# Side-chain edits to a minibinder against plastid-lipid-associated protein 11

A loop tryptophan stood out among the residues at the modelled site on the target, putative chloroplastic plastid-lipid-associated protein 11 from Triticinae. A helical minibinder of 75 residues was edited against this protein, and each mutant was compared with the parent, meaning the best design up to that point. All structures were computed, and every binding outcome was a prediction from those models rather than a measurement.

Target sequence: MASGNKVKVTVVPNQIARGLETQSAPSRLADIVSCIDALAASAPDADTVSDAAKLSGTWRLLWTTEQEQLFIVRNAPTFRTAAGDVLQVIDVPGGSLNNVITFPPSGAFVVNGSIEIQPPQRVNFRFTRAMLKGGNWEVPFPPFGKGWFDTVYLDDEIRVAKDIRGDYLVVERAPYSWNG

Starting binder sequence: DEEEEEREAFLDEFRDRVREVLDRSSPDDEDERDEILAFALIAVIFVDFSTEPVSPAERRAFLEEVIARLEAVLL

Here is the predicted structure of the unmutated complex.
Amino acid sequence: MASGNKVKVTVVPNQIARGLETQSAPSRLADIVSCIDALAASAPDADTVSDAAKLSGTWRLLWTTEQEQLFIVRNAPTFRTAAGDVLQVIDVPGGSLNNVITFPPSGAFVVNGSIEIQPPQRVNFRFTRAMLKGGNWEVPFPPFGKGWFDTVYLDDEIRVAKDIRGDYLVVERAPYSWNG
Amino acid sequence: DEEEEEREAFLDEFRDRVREVLDRSSPDDEDERDEILAFALIAVIFVDFSTEPVSPAERRAFLEEVIARLEAVLL
């Protein structure tokens, strides 16, 4: 059945701009979605969330259907900026999830949240704080939003999720740790 | 496409509001001002990110809170 390696080979490299190519090529989008759905169907009861050490880490975006991420990629040059890595930092022992969009060299949008693990595959979350940071400034944003995602596949390198909005997320374990 | 037009109008309004705050503040560095504007626009887009859908009223309230926080920090 489809494995994390097959999903990784099918998904374009982790640059956020490659998501726009997927959206512009309906057959590639359908292929990726079909691969993810087959992966989910092959082990719908797999416990992907109880191993705290495996779920925890800095995860870097490879591919998504979320329109907000695609909008950022499409419009970054117009904003005179370029998004860097898009990260999801999970700390299961600490009960936290932080969504991060980096804007090199020193900018970031950081959304802090709390999580609740609901085996076999669900992570519930609630955002508690957000901060927009530049080189010499920070602006706190109000906390917003709660939701969940189901982790339909997890290995040491790849995590695949489907969320409450029906969107897909494919992430790889980053070659570095985000520390804030 | 109606969704795209609505999103663009919201972003245009937000951009204009942030620019007004920046014009009233003292940052002399044009690149810093553009960076803040770009990041603020991106942050507003994230109100719908991976979460339960928000109502138009909730989206409006979020925008006003962000503007108020920018004013408090920059002015």
């Amino acid at each position: 059945m489809a494995s994390g390696n097959k999903v990784k080979v099918t998904v374009v490299p982790n640059q956020i701009a490659r998501g726009l190519e997927t959206q512009s090529a309906p057959s590639r989008l359908a292929d990726i979605v079909s691969c993810i759905d087959a992966l989910a169907a092959s082990a719908p009861d797999a416990d992907t969330v109880s191993d705290a050490a495996k779920l925890s880490g800095t995860w870097r975006l490879l591919w998504t259907t979320e329109q907000e991420q695609l909008f950022i990629v499409r419009n970054a040059p117009t904003f005179r900026t370029a998004a860097g890595d898009v990260l999801q930092v999970i700390d299961v022992p600490g009960g936290s999830l932080n969504n991060v969009i980096t804007f090199p060299p020193s900018g970031a949008f950081v959304v802090n949240g709390s999580i609740e693990i609901q085996p076999p595959q669900r992570v519930n979350f609630r955002f508690t704080r957000a901060m927009l940071k530049g080189g010499n400034w920070e602006v706190p944003f109000p906390p917003f939003g709660k939701g969940w995602f189901d982790t339909v596949y997890l290995d040491d390198e790849i995590r695949v999720a489907k969320d409450i909005r029906g969107d897909y997320l494919v992430v790889e374990r980053a070659p570095y740790s985000w520390n804030g | 496409d109606e969704e795209e037009e609505e999103r663009e109008a919201f972003l245009d309004e937000f951009r204009d509001r942030v620019r007004e705050v920046l014009d009233r503040s003292s940052p002399d560095d044009e690149d810093e001002r553009d960076e803040i504007l770009a990041f603020a626009l991106i942050a507003v887009i994230f109100v719908d990110f991976s979460t339960e859908p928000v109502s138009p009223a909730e989206r409006r309230a979020f925008l006003e809170e962000v503007i108020a926080r920018l004013e408090a920090v920059l002015l």

## 1. p.Glu32Tyr + p.Phe39Trp

The predicted effect of p.Glu32Tyr + p.Phe39Trp was to weaken binding. Both edits put large aromatic side chains on binder helix 2, and the first also removed a negative charge. Neither parent nor mutant could be placed reliably on the target, so no contacts explained the decline. The pair was dropped.

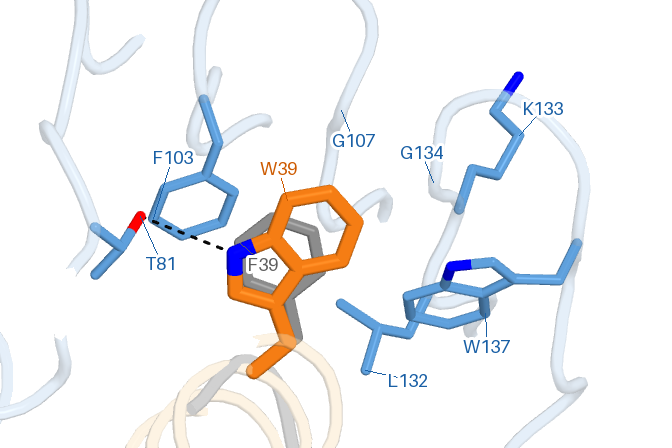
The p.Phe39Trp edit, with the old side chain in gray, the new one in orange, and target residues including Phe103, Leu132 and Trp137 in blue. Only one of the repeated predictions is pictured each time, with dashes for its possible hydrogen bonds; the text goes by what most predictions agree on, which may be fewer bonds.

## 2. p.Phe39Trp

With p.Phe39Trp alone, affinity was expected to stay about the same. Enlarging the ring left the binding mode unresolved, and the edit was not kept. The result pointed to the tyrosine as the likelier liability in mutant 1.

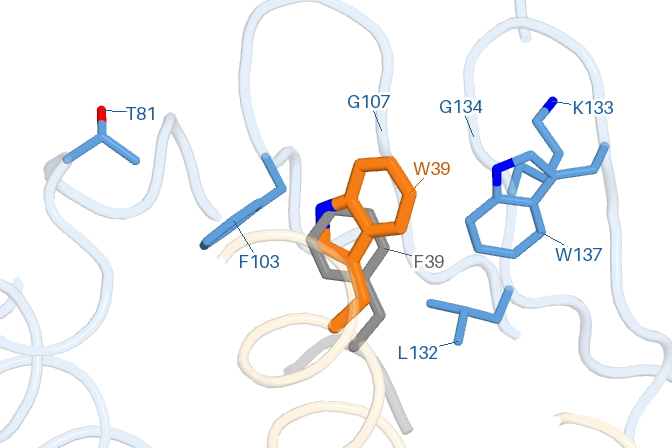
The p.Phe39Trp edit beside target Thr81, Phe103, Leu132 and Trp137.

## 3. p.Leu70Ile

According to the structural model, p.Leu70Ile left binding essentially unaffected. The edit moved the branch point of a nonpolar side chain on binder helix 3 without changing its size. Placement on the target remained uncertain, and leucine was retained.

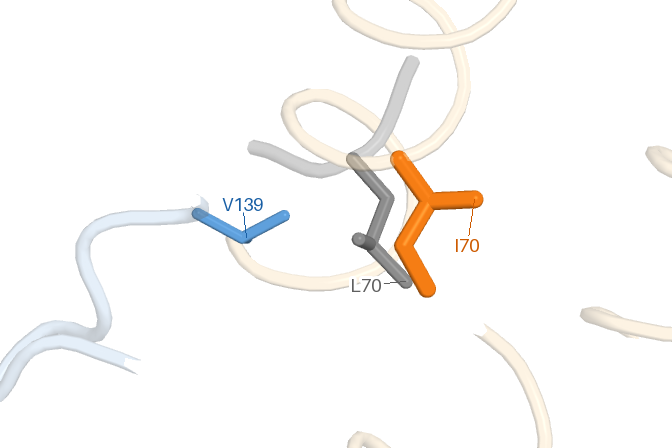
The p.Leu70Ile edit near target Val139.

## 4. p.Thr51Asp

The binder bearing p.Thr51Asp was predicted to engage the target about as tightly as the parent. A negative charge in the loop between binder helices 2 and 3 produced no dependable complex, and the parent stood.

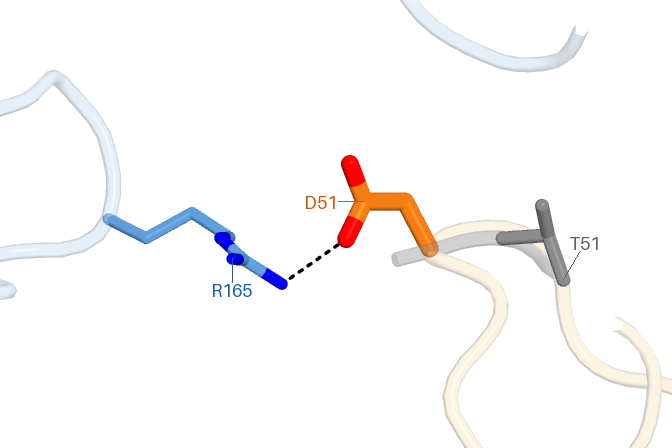
The p.Thr51Asp edit and target Arg165, with the old binder superimposed on the new pose.

## 5. p.Glu32Tyr

Carrying p.Glu32Tyr alone, the design was computed to be a weaker binder than the parent. Both mutants with this acid-to-aromatic exchange had thus fared worse, although the models were too uncertain to show why. Binder Glu32 stayed.

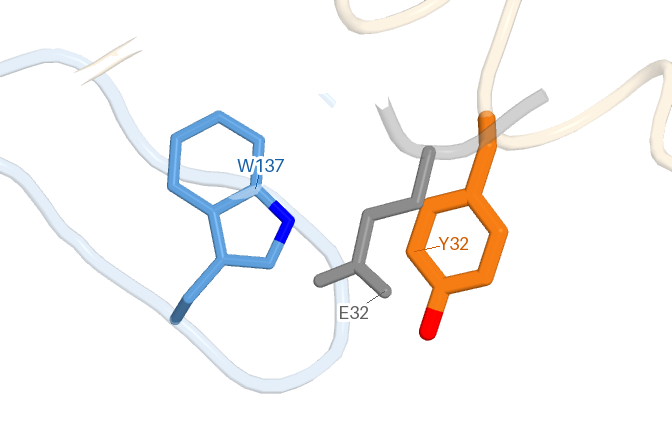
The p.Glu32Tyr edit near target Trp137.

## 6. p.Glu35Asp + p.Phe62Asp

The p.Glu35Asp + p.Phe62Asp mutant was predicted to bind worse and was discarded. No trustworthy contacts were available. Aspartate favors helices less than either original residue, so binder helices 2 and 3 may have been destabilized, but the edits were not tested separately.

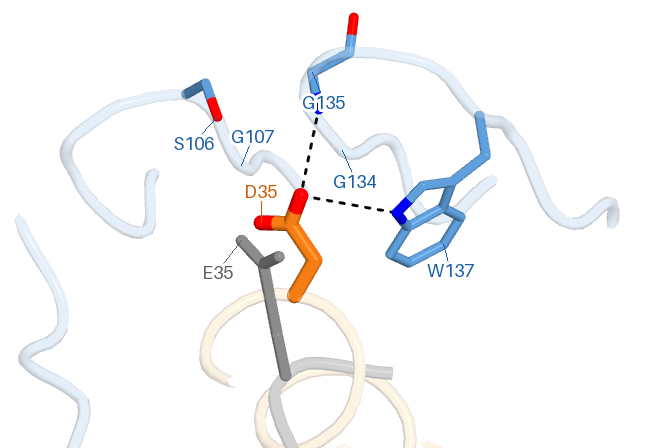
The p.Glu35Asp edit with target Ser106, Gly107, Gly134 and Trp137.

## 7. p.Phe39Met + p.Phe49Ser

What p.Phe39Met + p.Phe49Ser did to predicted binding was strengthen it greatly. Unlike its parent, the mutant took up a well-defined position on the target. Binder Met39, on helix 2, nestled against target Phe103, Leu132 and Trp137, the loop tryptophan. Binder Ser49, in the following loop, only grazed target Glu66, Glu68 and Arg165.

Flexible methionine may have fitted the nonpolar patch better than the rigid rings of phenylalanine or tryptophan, while a small polar serine may have suited its charged neighbors. Neither edit could be credited alone, and both were carried forward.

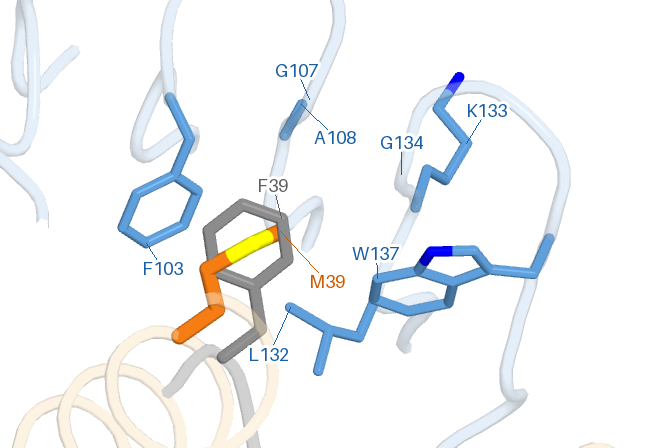
The p.Phe39Met edit beside target Phe103, Leu132 and Trp137.

## 8. p.Leu41Ala + p.Glu52Ile

With p.Leu41Ala + p.Glu52Ile, affinity was expected to fall sharply. In the parent, Leu41 on helix 2 rested on target Phe79. Binder loop residue Glu52 lay against target Lys146 and Ile164 and formed a backbone-to-backbone hydrogen bond with that lysine. The mutant lost its defined binding mode and was rejected. Either reduced nonpolar packing or a β-branched residue disturbing the loop could have been responsible.

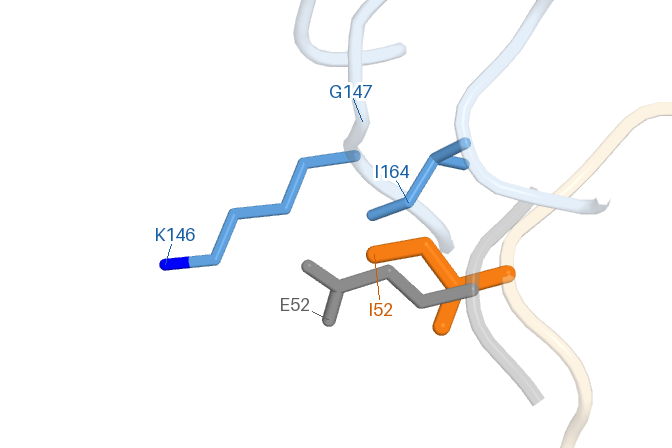
The p.Glu52Ile edit with target Lys146, Gly147 and Ile164.

## 9. p.Pro53Asp

According to the model, p.Pro53Asp decreased binding. The binder's loop proline had only brushed target Arg165, and aspartate found no lasting partner. Nearby, binder Thr51 traded packing on target Lys146 for Phe144 and lost its backbone hydrogen bond to target Arg165, which binder Ser49 took up instead. These shifts suggested that proline's rigidity helped shape the loop, and the edit was not adopted.

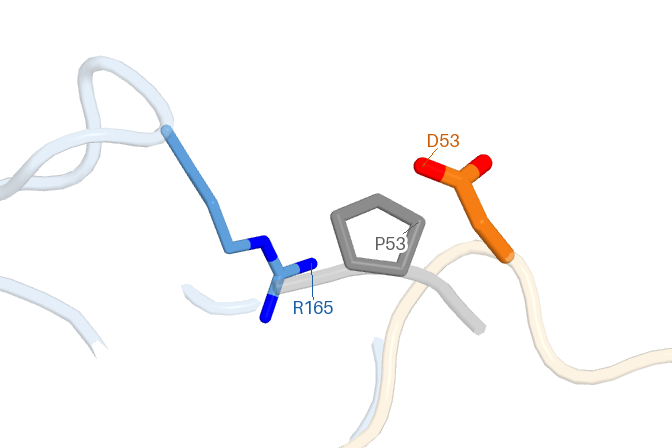
The p.Pro53Asp edit near target Arg165.

## 10. p.Glu35Pro

The binder bearing p.Glu35Pro was predicted to engage the target far less tightly than the parent. Binder Glu35 had made only glancing contact with target Thr81 and Pro104, yet the mutant could no longer be positioned reliably. Proline lacks a backbone amide hydrogen and probably distorted helix 2. Glutamate was retained.

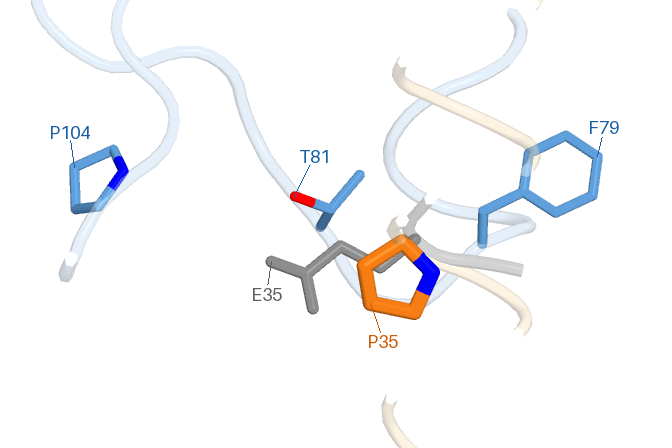
The p.Glu35Pro edit with target Phe79, Thr81 and Pro104.

## 11. p.Leu70Phe

Carrying p.Leu70Phe, the design was computed to be a stronger binder than the parent. Leucine on helix 3 had contacted target Val139, whereas phenylalanine reached both Val139 and Phe141. Binder Phe62 also gained contact with target Phe141. The larger ring plausibly covered this nonpolar stretch better, although isoleucine had been tried only before a defined complex emerged. This mutant became the parent.

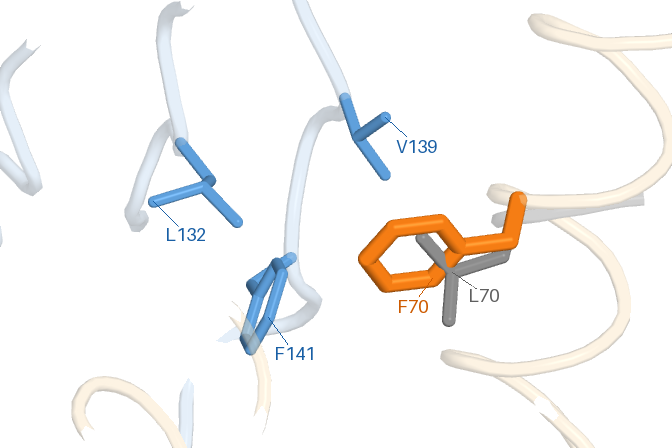
The p.Leu70Phe edit beside target Leu132, Val139 and Phe141.

## 12. p.Ile42Gln

The p.Ile42Gln mutant was predicted to bind better. Isoleucine on binder helix 2 had sat against target Ile72, Ile101 and Phe103. Glutamine kept Ile72 and Phe103, exchanged Ile101 for Phe79, and hydrogen-bonded to the backbone of target Thr81. Its methylene groups apparently preserved packing while its amide added a polar anchor.

Binder Asp34 also gained contact with target Arg80, as did binder Glu35 and Met39 with target Thr81. Binder Val44 and Phe62 lost target Phe141, and binder Phe46 lost target Val111. The edit was carried forward.

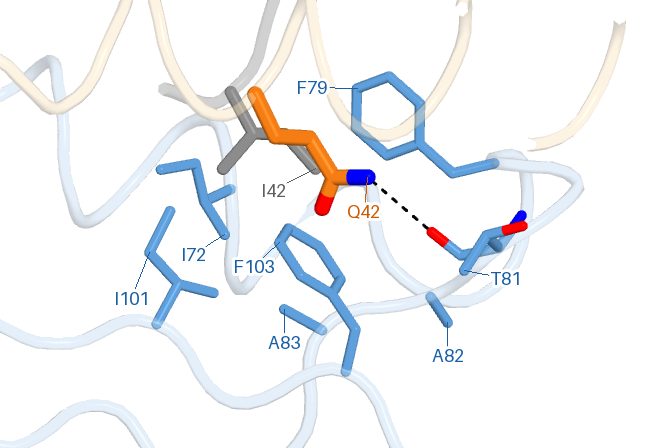
The p.Ile42Gln edit among target Ile72, Phe79, Thr81, Ile101 and Phe103.

## 13. p.Arg69Asn

The predicted effect of p.Arg69Asn was to leave binding much as it was. Arginine on binder helix 3 had stretched along target Pro140, Phe141 and Pro142, hydrogen-bonding to the Phe141 backbone. The shorter asparagine touched only Pro140 and bonded to its backbone.

Binder Arg7 lost its salt bridge to target Glu68, but binder Glu35 gained a backbone hydrogen bond to target Thr81, and binder Phe62 and Val73 met target Phe141 and Glu138, respectively. The changes may have offset one another, and the parent was kept.

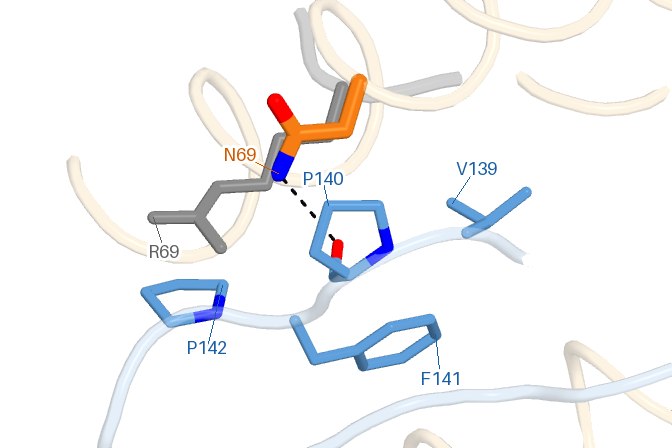
The p.Arg69Asn edit alongside target Val139, Pro140, Phe141 and Pro142.

## 14. p.Phe46Leu

With p.Phe46Leu, affinity was expected to decrease. Phenylalanine on binder helix 2 had occupied a pocket lined by target Gln69, Ile72, Val86, Asn99, Val100, Ile101 and Phe109. Leucine reached only Ile72 and Ile101, suggesting that it underfilled the space. Binder Glu35 also lost contact with target Thr81, and binder Ser50 lost its backbone hydrogen bond to target Glu66. The edit was rejected.

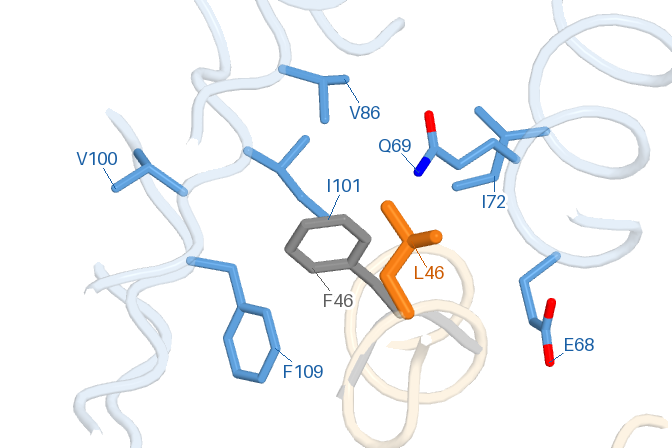
The p.Phe46Leu edit among target Gln69, Ile72, Val86, Ile101 and Phe109.

## 15. p.Met39Glu + p.Phe46Leu

According to the model, p.Met39Glu + p.Phe46Leu decreased binding. Binder Met39 had contacted target Thr81, Phe103, Leu132 and Trp137, of which glutamate kept only Phe103. Binder Leu46 again reached just part of its pocket, this time target Asn99, Ile101 and Phe109. Binder Asp34 lost target Arg80, and binder Gln42 lost its bond to target Thr81, while binder Arg69 gained a bond to the target Pro140 backbone and binder Val73 met target Glu138.

A carboxylate was probably ill suited to the nonpolar patch, but p.Phe46Leu was already unfavorable alone, so the glutamate's share remained unclear. Neither edit was kept.

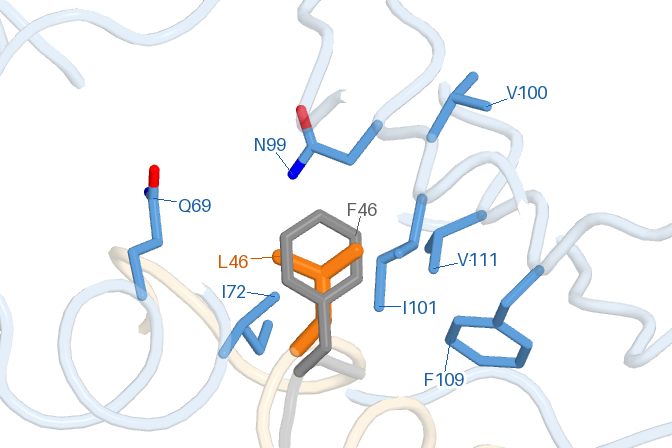
The p.Phe46Leu edit with target Ile72, Asn99, Ile101, Phe109 and Val111.

## Final design and interface preferences

The best design was mutant 12, carrying p.Phe39Met + p.Ile42Gln + p.Phe49Ser + p.Leu70Phe. It had a confidently modelled interface and was predicted to bind far better than the starting design.

Final binder sequence: DEEEEEREAFLDEFRDRVREVLDRSSPDDEDERDEILAMALQAVIFVDSSTEPVSPAERRAFLEEVIARFEAVLL

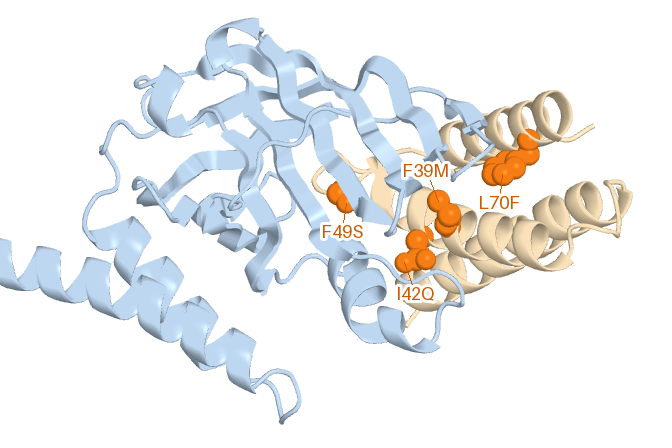
The whole final complex, with the target in pale blue, the binder in pale orange, and side chains that differ from the start as orange spheres.

The predictions favored an interface centered on binder helix 2. It did best with flexible, nonpolar Met39 against target Phe103, Leu132 and Trp137, with binder Gln42 combining packing and a hydrogen bond to the target Thr81 backbone, and with the binder's aromatic Phe46 filling the pocket around target Ile72, Ile101 and Phe109. On binder helix 3, they favored an aromatic ring at position 70 against target Val139 and Phe141, while position 69 accepted arginine or asparagine.

In the binder's connecting loop, the preferred design placed small, polar Ser49 within hydrogen-bonding reach of target Glu66, paired the Glu52 backbone with target Lys146, and kept a rigid proline at position 53. The predictions argued against proline at binder position 35, leucine at 46, aspartate at 53 and, in the starting background, tyrosine at 32. Evidence against alanine at 41, isoleucine at 52, glutamate at 39 and aspartate at 35 or 62 was less direct, because each was tried only alongside another edit.